# Antibody Fv edits against a phage tail terminator

The target is a tail terminator from unclassified Caudoviricetes.

Target sequence: MVDKHITYSDIERDSLASAFSFVMDYVDEFEAPTIAIVGYRRYSSEDDLADDTGGELMFSVSVSGDVN

Starting Fv, numbered sequentially along each chain: VH: EVQLQQSGPDLVKPGASVKISCKTSGYTSTVYEMHWVKQSHGKSLEWIGGIFPEVGITSYNQKFKDKATMTVDKSSSTGYMELRSLTSEDSAVYYCTRIDPRSKSGDGFLYWGQGTLVTVSS VL: DIQMTQTTSSLSASLGDRVTITCSASQGIGNYLNWYQQKPDGTVKLLIYYASNLASGVPSRFSGSGSGTDYSLTISNLEPEDIATYYCQQSLVTPWTFGGGTKLEIK

Predicted starting complex, target first:
């Protein structure tokens, strides 16, 4: 009766392919899911961040929606 | 070193509101997210919600949806949580937390503030 | 909501002991299981993430294991600083939920 909004997520996917694999694991639990993939850079230190050196592209992934 | 510094303890009257701040220093990710956790005396930890402005997600535990409001000021690296219409049930320690993708923590809360004691007295 | 259960609320052990704390989820959580240590002063620290990965700066005497619904935290050589309460937490699906905690005392 009461709709329940839930989100499956993983912030540390190291490739787009692995982010989609996460989506495929959970997407079928929803009739109309929202899927978000957000790229970000991960740095080892503040100096590396300031110099934009050694940044590793990572992906945050989420699958969300109302469930019965 | 990453540090989360929370505002000091609050003693408040029933029906009032309180706004807790959490300032982050030393964080090296281009992604901002922050979560809030409640611990009543002698009880377990409860996730209140999380805010992730880059994807437009603000997610509340339904238990706290009508109690708490989370906001962020990215320019000062400060998150806020306001608790409204306070009752004795809201007396607790409140923690801010952050995930750190730099250290490969998954969705684990790697960084914790020192906690803010809120005491509601009549 | 996923219920996280730590059936042992308190336990006592001797220095040097191997201690295992268990945690179960009401449904499969895909190894999205984290362990936290809360010291008596309220300080909270991440120990283990994704069921078995050691968080940065955590001593190697801590380890995590399990899959599906059943997970464990093991301390292999108990030291005095390990006096704390230990919480499991699932981070797969919202609302994220914690176990009730296991208080570890050294006798």
């Amino acid at each position: 009766m009461v709709d329940k909004h839930i989100t499956y997520s993983d912030i540390e996917r190291d490739s787009l392919a692995s982010a989609f694999s996460f989506v495929m694991d959970y997407v079928d639990e929803f009739e109309a899911p929202t899927i978000a993939i957000v790229g970000y850079r991960r740095y080892s230190s503040e100096d590396d961040l300031a110099d934009d050196t050694g940044g590793e592209l990572m992906f945050s992934v989420s699958v969300s929606g109302d469930v019965n | 070193e990453v540090q989360l510094q929370q505002s000091g303890p609050d003693l408040v009257k029933p029906g009032a509101s309180v706004k807790i701040s959490c300032k982050t220093s030393g964080y090296t990710s281009t992604v901002y997210e922050m979560h809030w956790v409640k611990q009543s005396h002698g009880k377990s930890l409860e996730w209140i919600g999380g805010i992730f402005p880059e994807v437009g997600i603000t997610s509340y535990n339904q238990k706290f949806k009508d109690k708490a409001t989370m906001t962020v000021d990215k320019s000062s690296s400060t998150g806020y949580m306001e608790l409204r219409s306070l009752t004795s049930e809201d007396s607790a320690v409140y923690y801010c937390t952050r995930i750190d993708p730099r250290s490969k923590s998954g969705d684990g809360f790697l960084y914790w503030g020192q906690g803010t004691l809120v005491t509601v007295s009549s | 909501d996923i219920q996280m259960t730590q059936t042992t609320s308190s336990l006592s052990a001797s220095l040097g002991d191997r201690v295992t704390i268990t945690c179960s989820a009401s449904q499969g959580i895909g190894n999205y299981l984290n362990w936290y240590q809360q010291k008596p002063d309220g300080t909270v620290k991440l120990l283990i993430y994704y069921a078995s990965n050691l968080a940065s700066g955590v001593p190697s005497r801590f380890s995590g294991s399990g899959s599906g619904t059943d997970y464990s935290l093991t301390i292999s050589n108990l030291e005095p600083e390990d006096i704390a309460t230990y919480y499991c937490q699932q981070s797969l699906v919202t609302p994220w939920t914690f176990g009730g905690g296991t208080k570890l005392e050294i006798k």

All structures and binding outcomes here are computational predictions, not measurements.

## Heavy-chain threonine 30 to tyrosine, glycine 106 to leucine and aspartate 107 to phenylalanine

Following these three edits, the target is predicted to be bound far more weakly than by the parent sequence, here the starting Fv. In the parent, Gly106 makes a backbone hydrogen bond to target Glu12, and Asp107 bonds to the backbone of target Ile11. The mutant cannot be placed reliably, so its contacts are unknown. The added bulk may crowd the interface, and the edits are dropped.

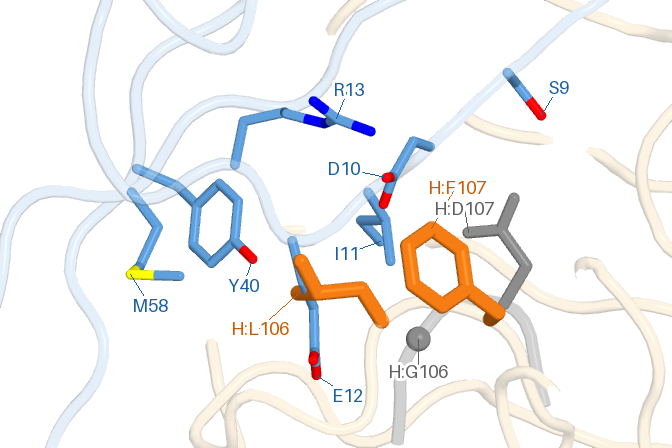
Heavy-chain glycine 106 to leucine and aspartate 107 to phenylalanine, overlaid on the parent pose near target Asp10, Ile11 and Glu12, with old side chains gray, new ones orange and target residues blue. In every panel, a dashed line is a polar contact in that particular model; the text follows the consensus of the predictions, so the two can differ.

## Heavy-chain proline 101 to leucine and leucine 110 to isoleucine

With these CDR-H3 edits, predicted binding goes up. Pro101 rests against target Tyr40 and makes a backbone hydrogen bond to target Arg42. Leu101 gives up that bond but reaches both Tyr40 and target Ile11, a plausible hydrophobic gain. The loop also loses its backbone bonds to target Glu12 and the like-charge pairing of Asp107 with target Asp10. Position 110 makes no lasting contact either way, though its effect is not isolated. This mutant becomes the parent.

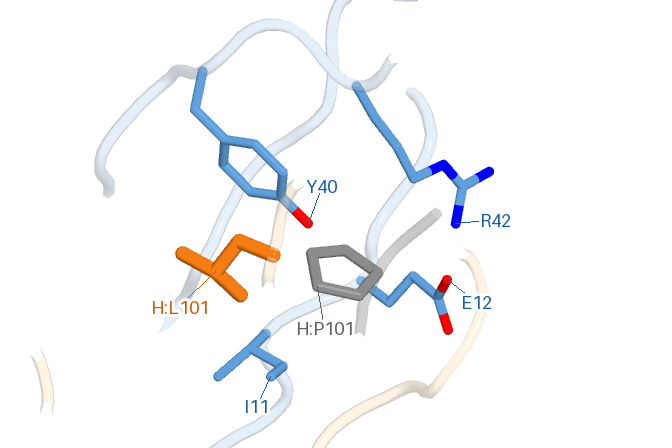
Heavy-chain proline 101 to leucine, with target Ile11, Glu12, Tyr40 and Arg42.

## Heavy-chain glutamate 33 to glutamine

Built from the new parent, this mutant is the stronger binder in the prediction. Glu33, in CDR-H1, has no persistent target contact, and Gln33 only grazes target Ile11. So faint a contact explains little, but removing a charge near a hydrophobic side chain may lower the cost of shedding water. Gln33 is kept.

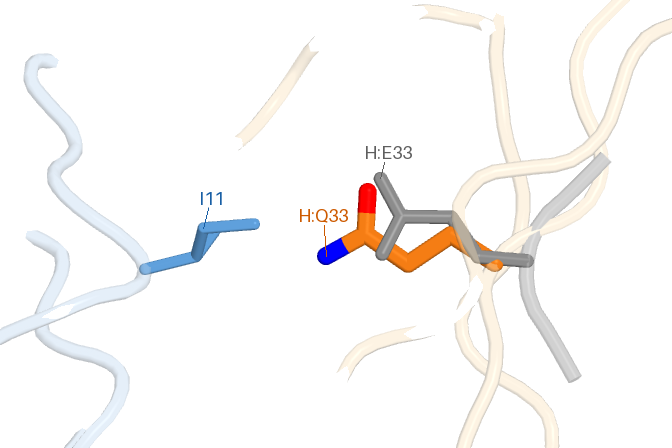
Heavy-chain glutamate 33 to glutamine, beside target Ile11.

## Heavy-chain threonine 30 to serine, glutamate 54 to asparagine and valine 55 to alanine

This mutant is classed as reducing predicted affinity. Val55, in CDR-H2, lies against target Val38, and the shorter alanine loses that hydrophobic contact. Positions 30 and 54 stay clear of the target. The lost packing is one possible cause, but the edits cannot be separated here, and none is kept.

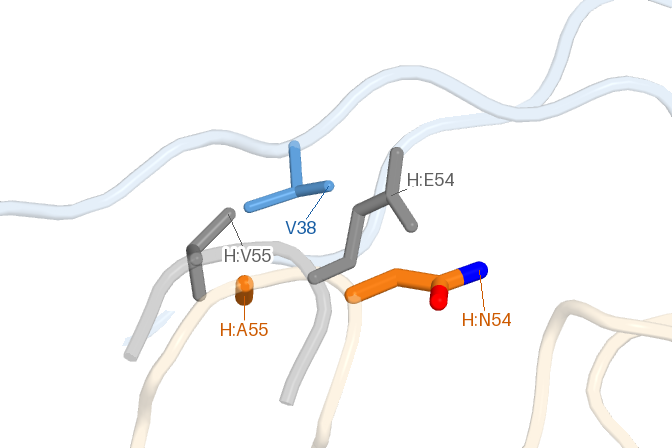
Heavy-chain valine 55 to alanine and glutamate 54 to asparagine, near target Val38.

## Heavy-chain leucine 101 to tyrosine

As a result of this edit, computed affinity decreases sharply. Tyr101 meets target Ile11 and Tyr40 just as leucine does, and heavy-chain Tyr27 gains a contact with target Glu46, so the contacts do not explain the fall. The site may suit a medium aliphatic side chain better than a large ring with a polar tip. Leu101 stays.

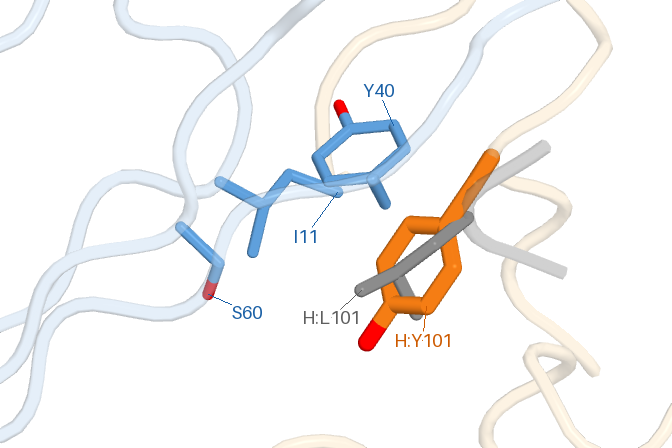
Heavy-chain leucine 101 to tyrosine, with target Ile11, Tyr40 and Ser60.

## Heavy-chain threonine 30 to serine and glutamate 54 to asparagine

Following this pair of edits, the target is expected to be bound less well than by the parent sequence. Position 30 remains out of contact, and Asn54 merely brushes target Val38, which leaves the decline unexplained. Because Val55 is intact here, the earlier triple mutant's loss cannot be assigned simply to its alanine. The parent is unchanged.

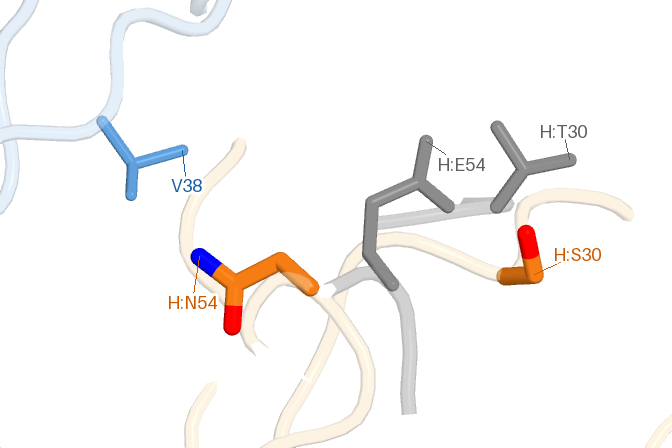
Heavy-chain glutamate 54 to asparagine and threonine 30 to serine, with target Val38.

## Heavy-chain glutamate 54 to asparagine and light-chain serine 91 to aspartate

Modelled binding rises with these edits. Position 54 makes no stable contact, and light-chain residue 91, in CDR-L3, only skims target Ser9 before and after. Elsewhere, heavy-chain Phe109 gains target Ile11, while heavy-chain Asp107 leaves it and heavy-chain Arg102 leaves target Leu49. The benefit may be indirect, through the arrangement of CDR-H3. Asn54 also appears in two mutants predicted to be weaker, so its own contribution is unclear. Both edits are carried forward.

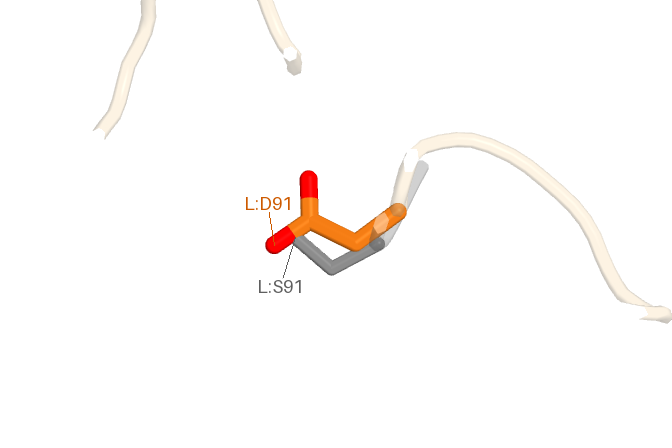
Light-chain serine 91 to aspartate, with no target residue close enough to be drawn.

## Heavy-chain valine 55 to serine and serine 105 to valine

Relative to the updated parent, this mutant is predicted to be much the weaker binder. Ser105 sits against target Arg42 and shares a backbone hydrogen bond with target Tyr43, and Val105 does neither. Ser55 loses valine's faint contact with target Val38. Heavy-chain Val31, Phe52 and Phe109 also release target Tyr40, Val38 and Ile11, respectively. A β-branched residue at 105 may distort the loop, although either edit could contribute. Both are discarded.

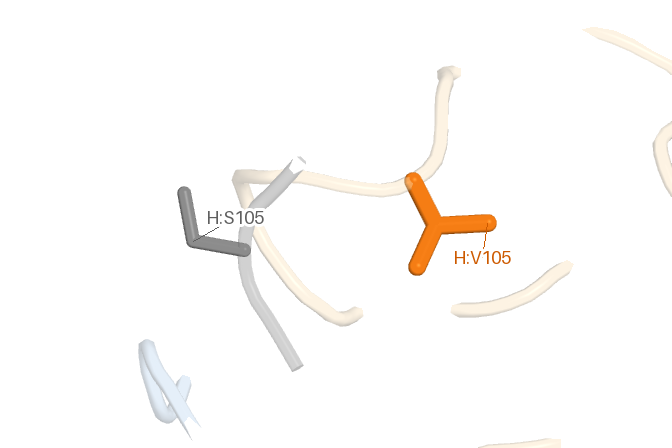
Heavy-chain serine 105 to valine, with the parent overlaid on the new pose and no target residue near enough to be drawn.

## Light-chain valine 93 to isoleucine and threonine 94 to tyrosine

The prediction classes this CDR-L3 mutant as strongly affinity-reducing. Val93 contacts target Ile6 and Tyr8, whereas Ile93 keeps only Tyr8. Tyr94 leans on target Thr7 and preserves the backbone pairing with it, but loses the bond from threonine's hydroxyl to the Thr7 backbone. The salt bridge from light-chain Asp1 to target Lys4 also disappears. Larger residues may fit poorly along this target strand, and neither is adopted.

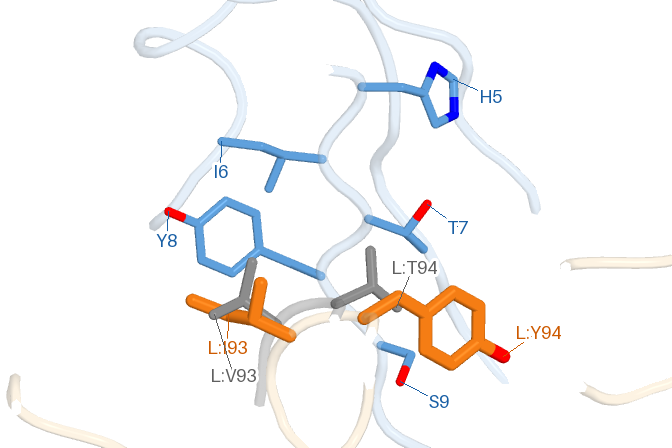
Light-chain valine 93 to isoleucine and threonine 94 to tyrosine, along target His5 to Ser9.

## Heavy-chain serine 105 to proline and light-chain valine 93 to isoleucine

As a result of these edits, predicted affinity decreases. Pro105 touches target Tyr43 and Ser44 but loses serine's contact with target Arg42 and its backbone bond to Tyr43. Proline has no amide hydrogen and restricts the backbone, either of which could explain the missing bond. Ile93 retains target Ile6 and Tyr8 this time, making position 105 the likelier, though unproven, cause. The parent stands.

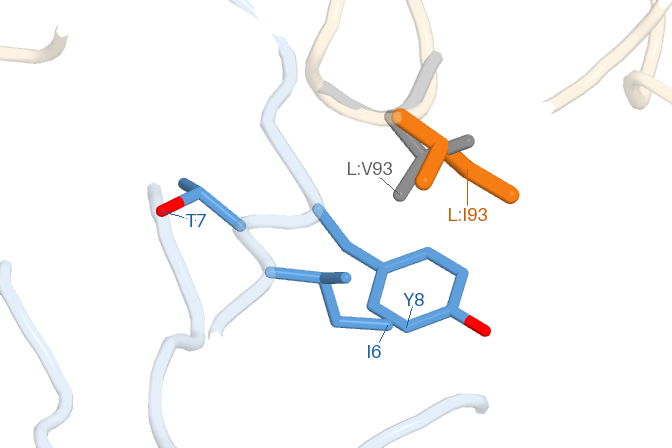
Light-chain valine 93 to isoleucine, with target Ile6, Thr7 and Tyr8.

## Heavy-chain serine 103 to arginine, serine 105 to aspartate and phenylalanine 109 to lysine

Following these CDR-H3 edits, the target is predicted to be bound better than by the parent sequence. Ser103 has only marginal contacts, whereas Arg103 forms a salt bridge with target Glu12 and a backbone bond with target Tyr43, despite lying against the like-charged target Arg42. Asp105 keeps the backbone bond to Tyr43 and adds a salt bridge to Arg42. Lys109 takes over phenylalanine's contact with target Ile11. Complementary charges probably help, though no edit is tested alone. All three enter the parent.

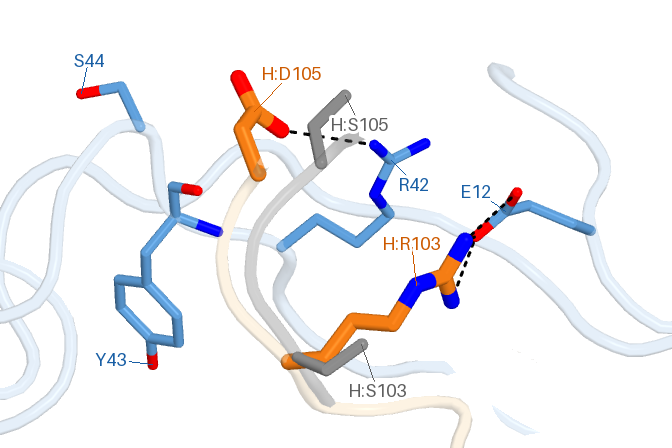
Heavy-chain serine 103 to arginine and serine 105 to aspartate, with target Glu12, Arg42, Tyr43 and Ser44.

## Heavy-chain arginine 102 to isoleucine and light-chain leucine 92 to phenylalanine

With this pair, computed binding goes down steeply. Ile102 still contacts target Tyr43 but cannot make arginine's salt bridge to target Asp52. Phe92 keeps leucine's contacts with target Tyr8, Phe22 and Tyr26 and its backbone bond to target Ser9. The broken salt bridge is the clearest loss, although the larger ring could also strain that aromatic cluster. Neither edit is retained.

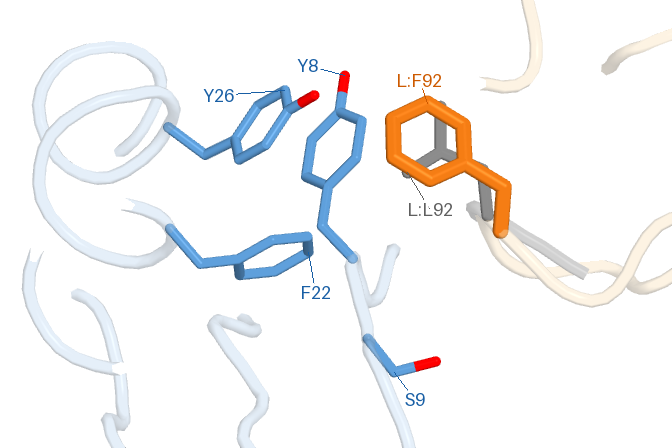
Light-chain leucine 92 to phenylalanine, among target Tyr8, Ser9, Phe22 and Tyr26.

## Heavy-chain glutamine 33 to leucine and arginine 102 to isoleucine, with light-chain valine 93 to methionine

Built from the same parent, this mutant is expected to be a far weaker binder. Leu33 makes firmer contact with target Ile11, and Met93 keeps target Ile6 and Tyr8. Ile102, however, trades target Tyr43 and the Asp52 salt bridge for target Leu49. The Fv shifts on the target, and heavy-chain Phe52 and Lys104 lose their contacts. Both Ile102 mutants fare poorly, which suggests, without isolating it, an anchoring role for Arg102. The edits are dropped.

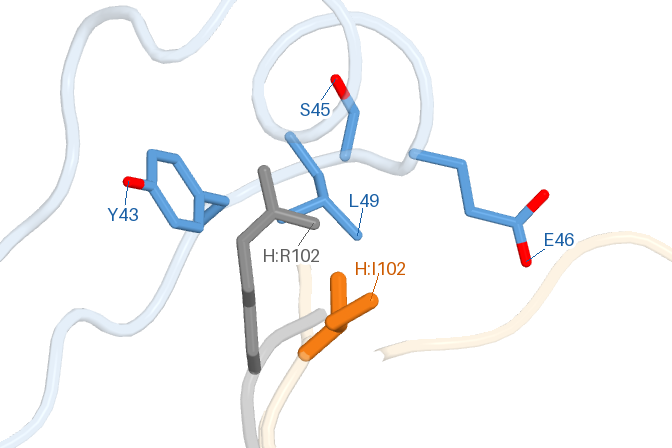
Heavy-chain arginine 102 to isoleucine, with the parent overlaid on the new pose near target Tyr43, Ser45, Glu46 and Leu49.

## Heavy-chain lysine 104 to tyrosine and aspartate 105 to histidine

This mutant falls in the affinity-reducing class, as modelled. Tyr104 extends lysine's contacts with target Ser45 and Glu46 to target Tyr43 and Leu49. His105 keeps the backbone bond to Tyr43 but replaces the salt bridge to target Arg42 with simple packing. Heavy-chain Lys109 gains a salt bridge to target Glu12. These additions apparently do not offset the loss of well-placed charges, and the parent is retained.

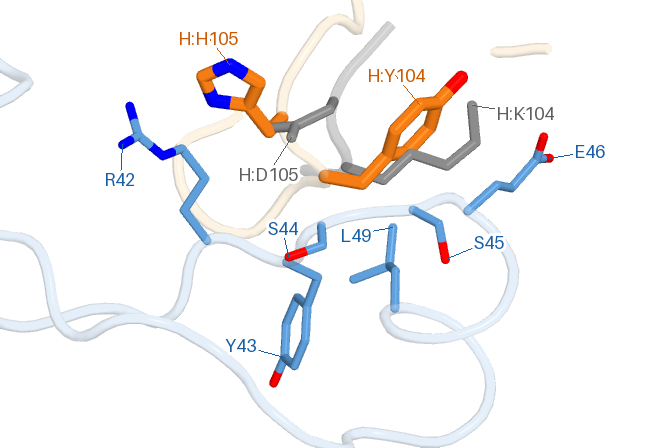
Heavy-chain lysine 104 to tyrosine and aspartate 105 to histidine, with target Arg42 to Glu46 and Leu49.

## Heavy-chain phenylalanine 52 to isoleucine and light-chain tyrosine 32 to glycine

As a result of these edits, predicted affinity decreases greatly. Ile52 loses phenylalanine's contact with target Val38. Tyr32, in CDR-L1, hydrogen-bonds to target Asp10 and Arg13 and lies against target Phe22, all of which glycine forfeits. Heavy-chain Val31 also leaves target Tyr40. Both rings plausibly matter, in unknown proportion, and both stay.

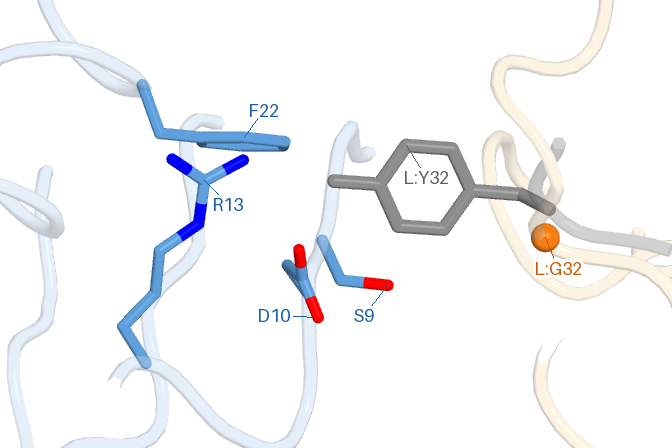
Light-chain tyrosine 32 to glycine, with target Ser9, Asp10, Arg13 and Phe22.

## The resulting design

The best design carries heavy-chain Gln33, Asn54, Leu101, Arg103, Asp105, Lys109 and Ile110, and light-chain Asp91. It is predicted to bind far better than the starting Fv, with a confidently modelled interface.

Final sequence: VH: EVQLQQSGPDLVKPGASVKISCKTSGYTSTVYQMHWVKQSHGKSLEWIGGIFPNVGITSYNQKFKDKATMTVDKSSSTGYMELRSLTSEDSAVYYCTRIDLRRKDGDGKIYWGQGTLVTVSS VL: DIQMTQTTSSLSASLGDRVTITCSASQGIGNYLNWYQQKPDGTVKLLIYYASNLASGVPSRFSGSGSGTDYSLTISNLEPEDIATYYCQQDLVTPWTFGGGTKLEIK

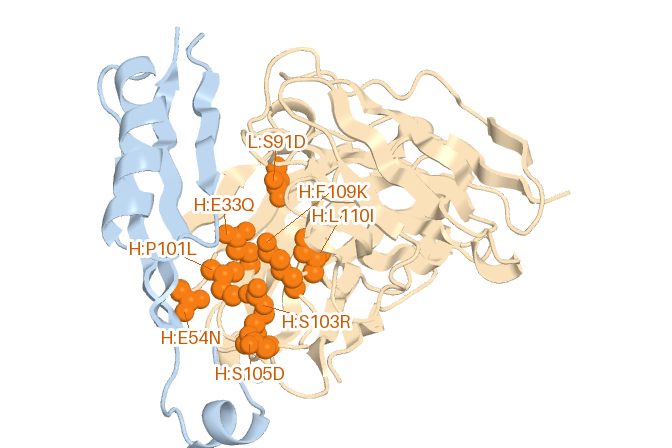
The final complex, with the target pale blue, the Fv pale orange and side chains that differ from the start as orange spheres.

## What the predictions favor

On the heavy chain, the predictions favor a CDR-H3 that matches the target's charges: Arg102 to target Asp52, Arg103 to target Glu12 and Asp105 to target Arg42, with the backbones of 103 and 105 bonded to target Tyr43. Hydrophobic support comes from Leu101 and Val31 on target Tyr40 and from Phe52 on target Val38. Near target Ile11, neutral Gln33 is preferred to glutamate.

On the light chain, they favor the original contact residues. Leu92 fills the cluster of target Tyr8, Phe22 and Tyr26, compact Val93 and Thr94 follow the target strand from Ile6 to Tyr8, Tyr32 bonds to target Asp10 and Arg13, and Asp1 pairs with target Lys4.

The clearest edit to avoid is tyrosine at heavy-chain 101. Evidence from combined edits also argues against removing the salt bridges at heavy-chain 102 and 105, placing valine or proline at 105, adding bulk at heavy-chain 106 and 107 or light-chain 92 to 94, and stripping the rings from heavy-chain 52 and light-chain 32.